Scientist: Which surface of the target, the 2-oxoglutarate carboxylase large subunit from Bacteroidia, does this nanobody cover? Here are the sequences.

Target: MEKKHQQEEYVDFVVTARKYKTLLTAKYKSRPMWHKPSAGDVVSHLPGTIIKIMVEEGQAVEAGQLLLIHEAMKMQNRVVAPISGVVVELNVKEGDKITKNHLMVKIESK

Starting binder: EVQLVESGGGVVQPGGSLRLSCAASGFVFRRSSMYWYRQAAGIERELIASINYRGGASYVKSVKGRFTISRDNSENTMYLQMNSLRAEDTGLYYCAKPKGYVSRSSYYYPPADDYWGQGTLVTVSS

A model of the two together, with the target as the first chain:
Amino acid sequence: MEKKHQQEEYVDFVVTARKYKTLLTAKYKSRPMWHKPSAGDVVSHLPGTIIKIMVEEGQAVEAGQLLLIHEAMKMQNRVVAPISGVVVELNVKEGDKITKNHLMVKIESK
Amino acid sequence: EVQLVESGGGVVQPGGSLRLSCAASGFVFRRSSMYWYRQAAGIERELIASINYRGGASYVKSVKGRFTISRDNSENTMYLQMNSLRAEDTGLYYCAKPKGYVSRSSYYYPPADDYWGQGTLVTVSS
């Protein structure tokens, strides 16, 4: 699962992933699921420490914009906005030690 | 080949302003996020600002409101406008471009080696 895209690529990989998301979204348009609340939820994938926070609650962000740096297993991961919107919850502070599956940021589209 | 060349560093007084440039080549600049880092003597490099391909800018608290990151895609150049400079802003300033990522999601990117410039020195002193 995590090895789906083992490549060194610029933005091209993000564009490809975006195409896949768009196709999935079109497939589900006829269902009452198009308001799925998890699209803007930014959860941790590993336990670790919040090193830098680059945004504030109430801030408008663009998809792909850097939100924070999360250090896990001595690697500093870049966590970006999955959608464009407004940061409605910022549930971490610099220095926080967090568990896996912690909701770090919640973004709501306009 | 990816090349990043910083310029615009110099000596300024506290309260002064400086504009750094990062000339980029060897990749599709308009489709890449870009970063500014700085390094004071004896300290690890710290990320201070980022700009994504859509122009979304993010800043650490210590520079927010004083520094402005921007990009000119027609000139393949990123800028850092630094206002209200303080002595603690002294350091070597690097631009950086991320390598491609391996990711399990569209928002969680493990680190890869960035491409770096050689840096431009900013000294804030009287």

Colleague: It covers a patch of strands and loops that mixes hydrophobic and charged side chains. All structures and outcomes here are computed, not measured. Numbering is sequential along each chain, without an antibody scheme, and residues are the binder's unless I assign them to the target. Each trial builds on the best design so far, the reference.

Scientist: What does R to W at position 31 do?

Colleague: It is predicted to weaken binding. Neither side chain at this CDR1 position keeps a steady hold on the target. The pose shifts, but the contacts don't explain the loss.

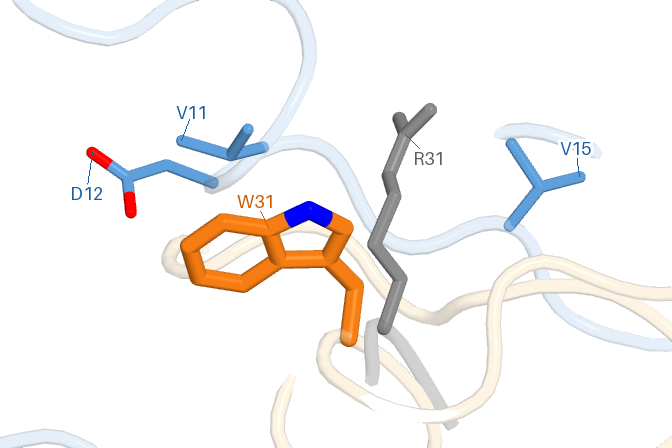
R to W at position 31, with the old side chain gray, the new one orange, and target V11, D12 and V15 blue. Only one of the repeated predictions is pictured each time, with dashes for its possible hydrogen bonds; some don't hold up in repeat predictions, and the text doesn't count them.

Scientist: And N to S at position 52, G to A at 56, and A to V at 112?

Colleague: Predicted affinity is about the same. A56 rests against target E62 and Q65, and V112 against target M75, but the shorter S52 loses a hydrogen bond to the backbone of target A63. Gains and losses may cancel.

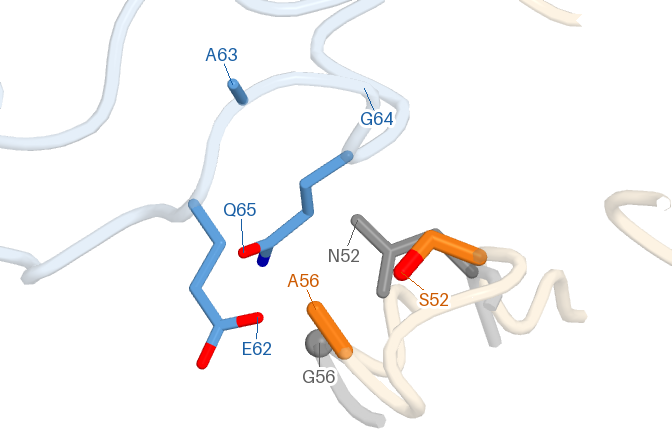
N to S at 52 and G to A at 56, with target E62, A63, G64 and Q65.

Scientist: What about G to S at position 56, V to L at 102, and Y to F at 115?

Colleague: That comes out behind in the prediction. S56 settles against target E62 and Q65, while L102 and F115 make no lasting contact. Packing against target E56, G64 and R78 is lost elsewhere, but no single replacement can be blamed.

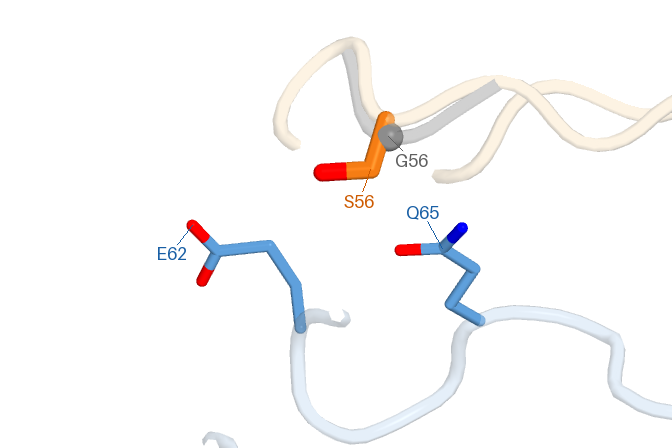
G to S at 56, with target E62 and Q65, the old binder overlaid on the new pose.

Scientist: A to V at position 112 alone?

Colleague: The prediction hardly changes. Neither residue at this CDR3 position engages the target here, so the extra bulk seems to go unused.

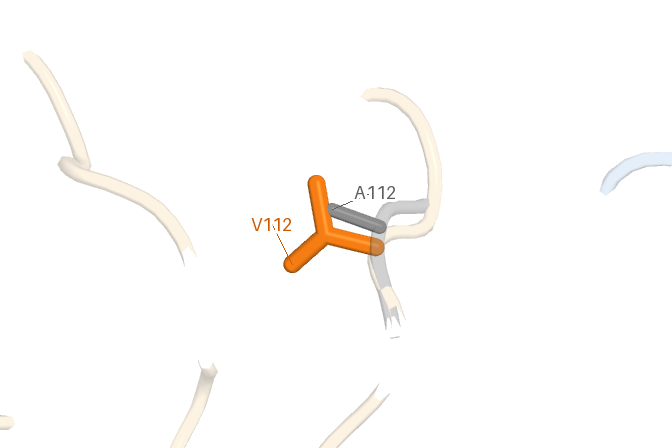
A to V at 112, with no target residue close enough to draw.

Scientist: Next, R to I at position 31, Y to R at 109, and Y to N at 115?

Colleague: A large predicted loss, with no reliable pose. Y109 lies against target R78 and V80 in the reference, so an arginine there might repel that target arginine, though this trial doesn't isolate it.

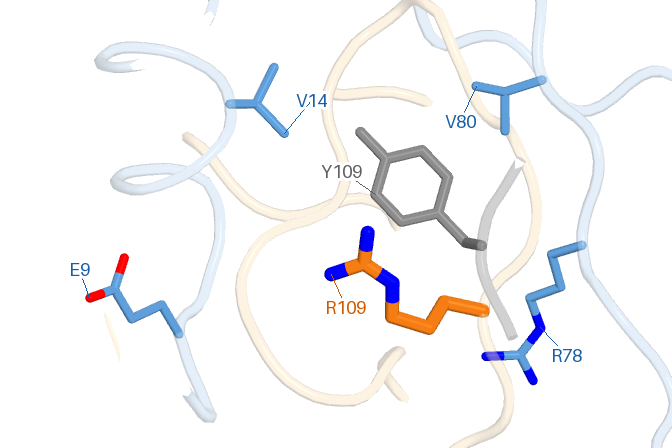
Y to R at 109, overlaid on the earlier pose, with target R78 and V80.

Scientist: S to V at position 32, G to Y at 100, and D to M at 114?

Colleague: Predicted affinity decreases sharply, and the binder cannot be placed with confidence. Methionine cannot keep the salt bridge from D114 to target R78. S32 and G100 have no steady target contacts, but larger residues there could disturb the loops.

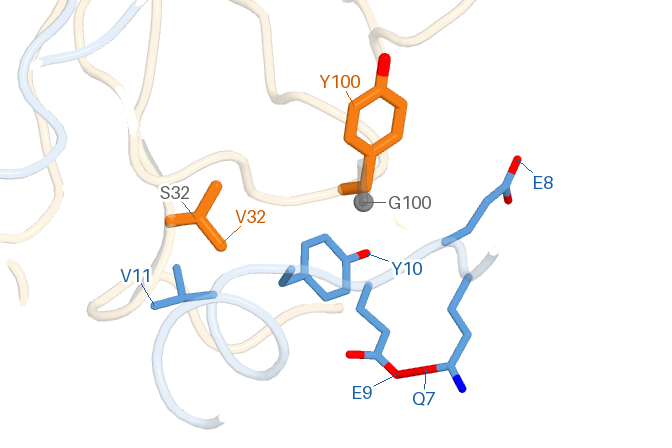
G to Y at 100 and S to V at 32, overlaid on the earlier pose, with target Q7 through V11.

Scientist: What does D to S at position 114 do?

Colleague: The modelled interface deteriorates. The salt bridge to target R78 disappears, as does the hydrogen bond from Y37 to that arginine. This suggests a negative charge here helps organize the surrounding contacts.

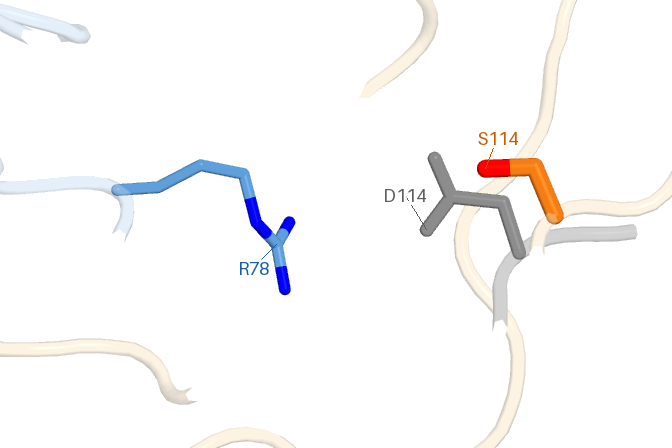
D to S at 114, with target R78.

Scientist: And R to D at position 54?

Colleague: A predicted loss. In CDR2, a salt bridge with target E62 gives way to neighbouring negative charges, which probably repel. K64 also loses its salt bridge to target E56.

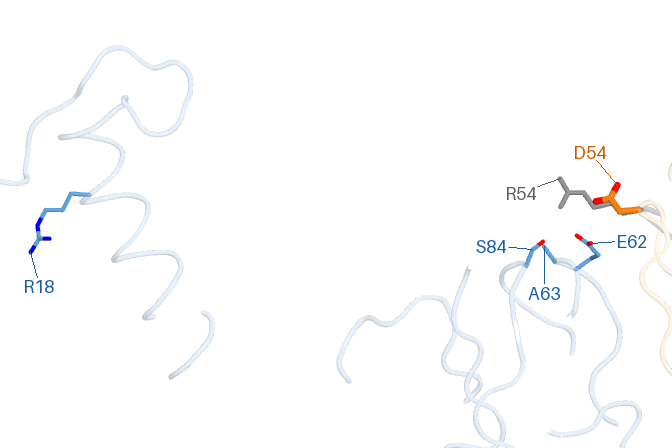
R to D at 54, with target R18, E62, A63 and S84.

Scientist: How does V to L at position 102 fare?

Colleague: It comes out about level in the prediction. The longer leucine only grazes target G64, apparently too little to matter.

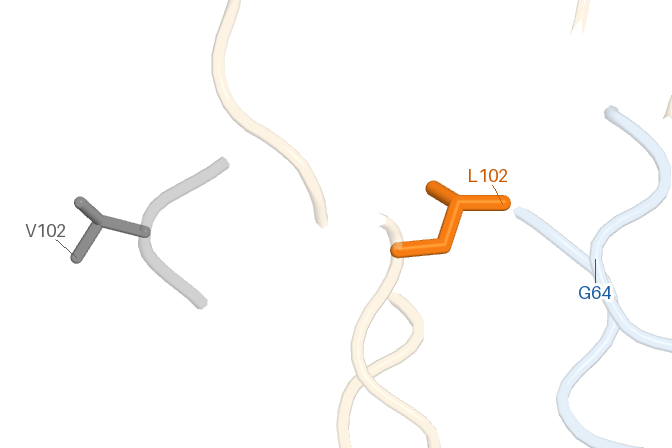
V to L at 102, with target G64, the old binder overlaid on the new pose.

Scientist: P to Q at position 111?

Colleague: Predicted affinity holds roughly steady. Unlike proline, glutamine has a backbone NH to donate, and Q111 forms a backbone hydrogen bond with target Q76. It gains packing against target I69 and R78 but leaves target M75, perhaps an even trade.

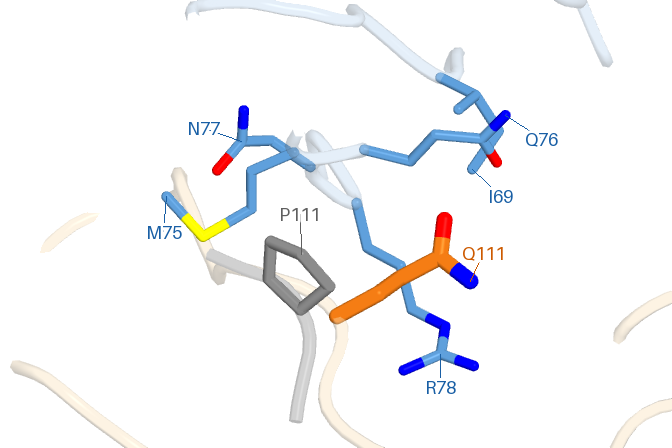
P to Q at 111, with target I69 and M75 through R78.

Scientist: What about R to Y at position 31?

Colleague: Predicted affinity decreases. Like tryptophan, tyrosine finds no steady partner. Both aromatics trail arginine for reasons the contacts don't reveal.

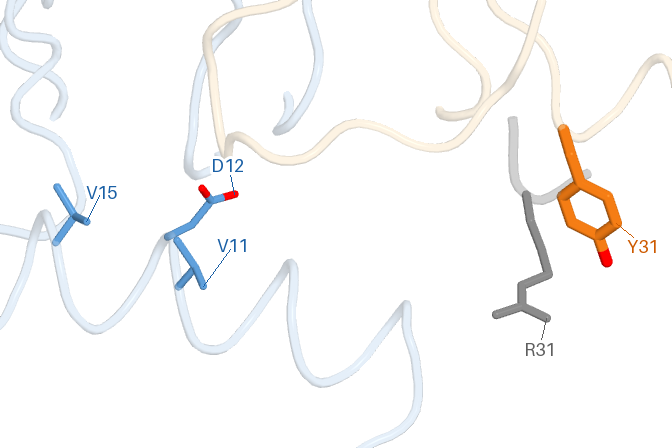
R to Y at 31, with target V11, D12 and V15.

Scientist: G to E at position 26, Y to G at 53, and Y to P at 59?

Colleague: Together they are predicted to weaken binding. Only position 59 brushes the target, keeping a light touch on target M54. Each replacement adds or removes glycine or proline, so altered backbone flexibility is a possible cause.

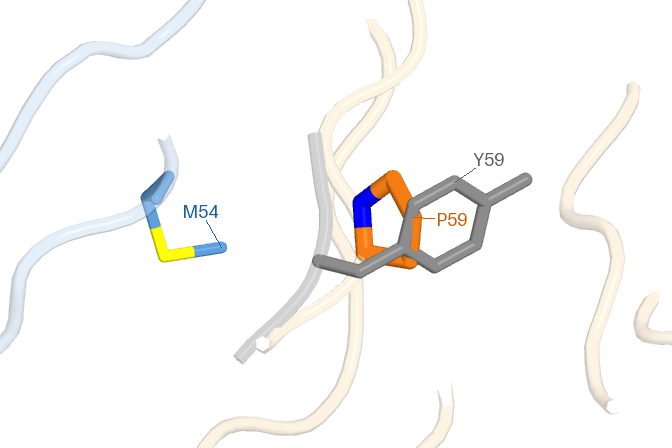
Y to P at 59, with target M54.

Scientist: S to I at position 58, Y to R at 108, and Y to F at 115?

Colleague: That falls far behind in the prediction, without a trustworthy pose. Isoleucine lacks the hydroxyl of S58, a residue hydrogen-bonded to target Q65 and L66. Arginine may also fit poorly where Y108 nestles among target H45, H70, N77 and V79. Their effects can't be separated.

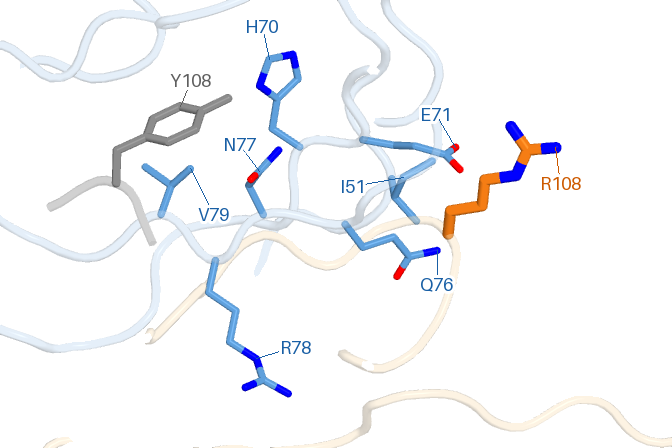
Y to R at 108, overlaid on the earlier pose, with target H70, N77, R78 and V79.

Scientist: S to Y at position 32, G to A at 56, and P to T at 110?

Colleague: The modelled interface improves, and this design replaces the start as the reference. A56 packs against target E62 and Q65, T110 skims target M75, N77 and R78, and Y32 has no steady contact. Y35 gains a hydrogen bond to target R78 as the pose shifts. The credit belongs to the set.

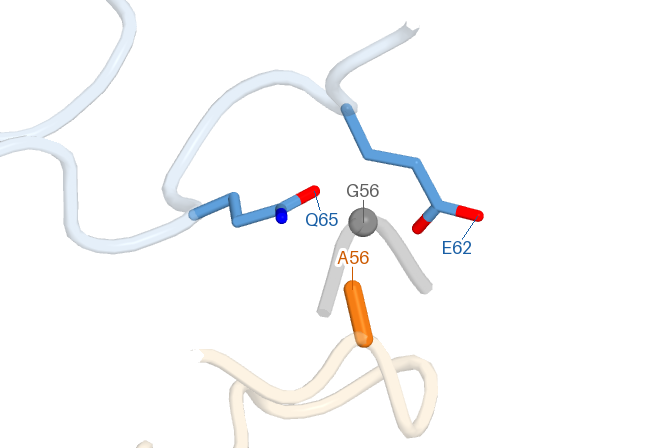
G to A at 56, with target E62 and Q65.

Scientist: And A to V at position 112 on this reference?

Colleague: A predicted gain, so it is carried forward. Where alanine only grazes target M75, valine packs against target Q76, N77 and R78 and pairs backbones with target Q76. Its earlier neutral result suggests it needs the reference's other replacements.

Compared with the start, CDR3 now sits one residue along: Y108 pairs with target V80, Y109 occupies the site by target H70, and T110 pairs with target R78.

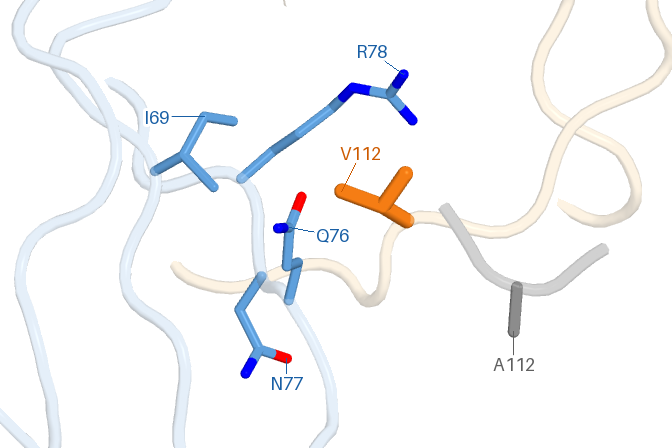
A to V at 112, with target I69, Q76, N77 and R78, the old binder overlaid on the new pose.

Scientist: Y to N at position 35, Y to T at 109, and D to E at 114?

Colleague: The modelled interface deteriorates greatly. E114 keeps the salt bridge to target R78, but N35 scarcely reaches that arginine, and T109 abandons the site around target H45, H70 and V79. Losing the aromatic rings is a plausible cause.

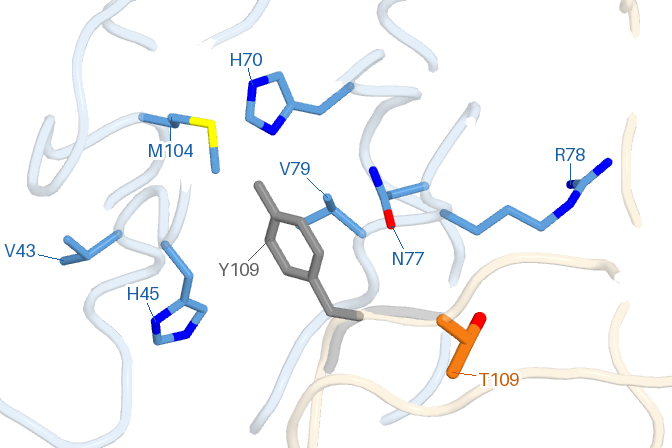
Y to T at 109, with target H45, H70, N77, R78, V79 and M104.

Scientist: S to P at position 58, Y to G at 109, and P to N at 111?

Colleague: These are predicted to weaken binding severely. P58 loses serine's hydrogen bonds to target Q65 and L66, and G109 has no side chain to fill tyrosine's place. New hydrogen bonds from N111 to target Q76 apparently cannot compensate.

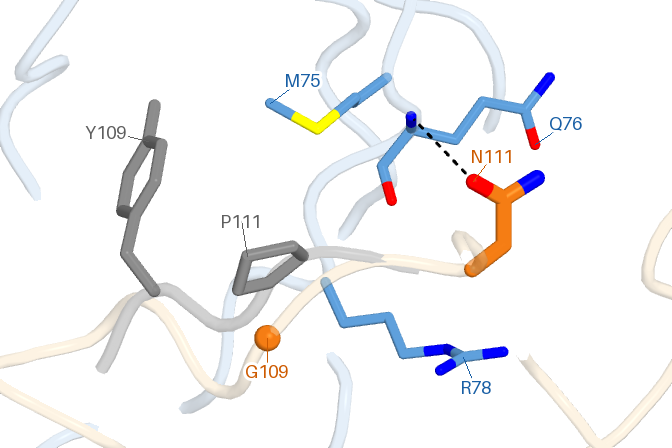
Y to G at 109 and P to N at 111, with target M75, Q76 and R78, the old binder overlaid on the new pose.

Scientist: What does Y to G at position 107 do?

Colleague: Predicted affinity is essentially unchanged, so the reference stays. In the shifted loop, Y107 only brushes target Y10 and V80, which may be why its ring is dispensable. Glycine also makes only glancing contacts.

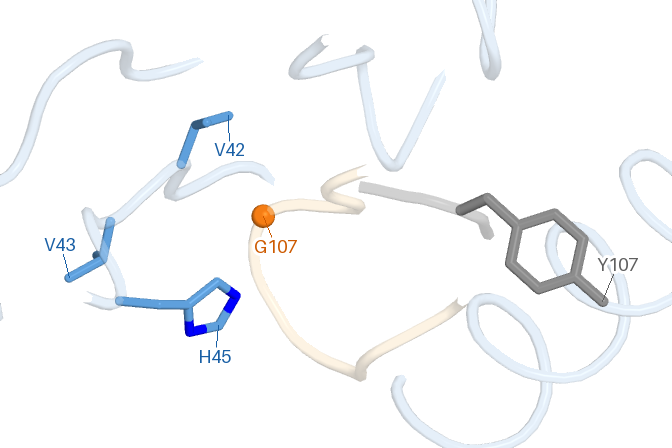
Y to G at 107, with target V42, V43 and H45, the old binder overlaid on the new pose.

Scientist: N to E at position 52, R to L at 54, and A to L at 57?

Colleague: That comes out behind in the prediction. E52 loses asparagine's hydrogen bond to the backbone of target G64. L57 keeps the backbone bond to target Q65, and position 54 has no steady contact before or after. The lost bond, or a more negative loop near target E62, could be responsible.

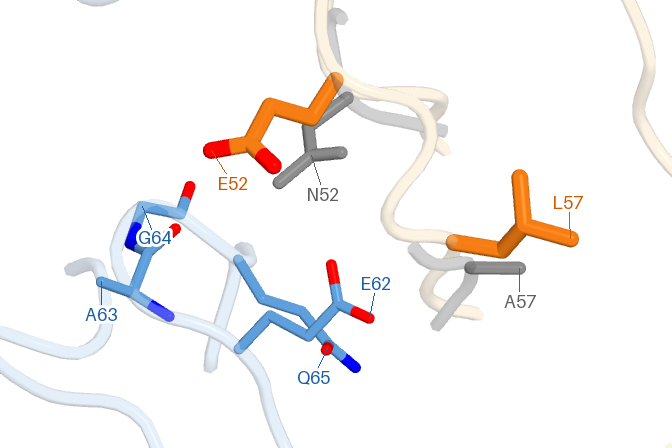
N to E at 52 and A to L at 57, with target E62, A63, G64 and Q65.

Scientist: Which design is best overall?

Colleague: The one with S to Y at position 32, G to A at 56, P to T at 110, and A to V at 112. It comes out far ahead of the start in the prediction, with moderate confidence in its interface.

Its sequence: EVQLVESGGGVVQPGGSLRLSCAASGFVFRRYSMYWYRQAAGIERELIASINYRGAASYVKSVKGRFTISRDNSENTMYLQMNSLRAEDTGLYYCAKPKGYVSRSSYYYTPVDDYWGQGTLVTVSS

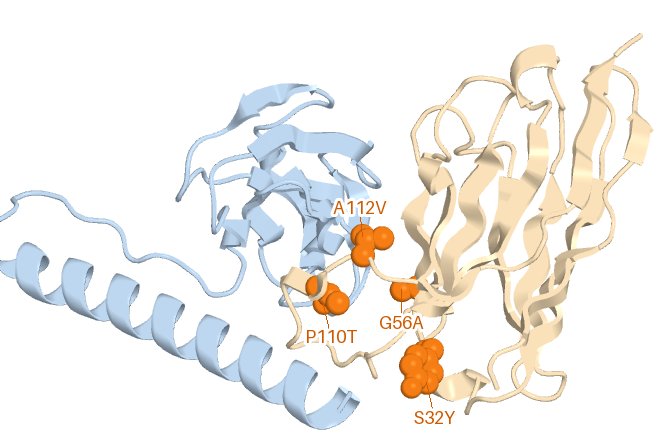
The final complex, target pale blue and binder pale orange, with side chains that differ from the start as orange spheres.

Scientist: So what does this target want from a binder?

Colleague: The predictions favor surrounding target R78 with an acid at position 114 and tyrosines at 35 and 37. They favor a CDR3 that pairs backbones with target Q76, R78 and V80, places Y108 against target V42 and P82, and seats Y109 by target H45 and H70. Valine at 112 helps in the company of Y32, A56 and T110. In CDR2, they favor small hydrogen-bonding side chains, N52 and S58, along target G64 to L66.

They disfavor an acid at 54, aromatics at 31, and removing the charge at 114. Replacing S58 or the tyrosines at 35, 108 and 109 also looks risky, though that evidence comes only from combined replacements.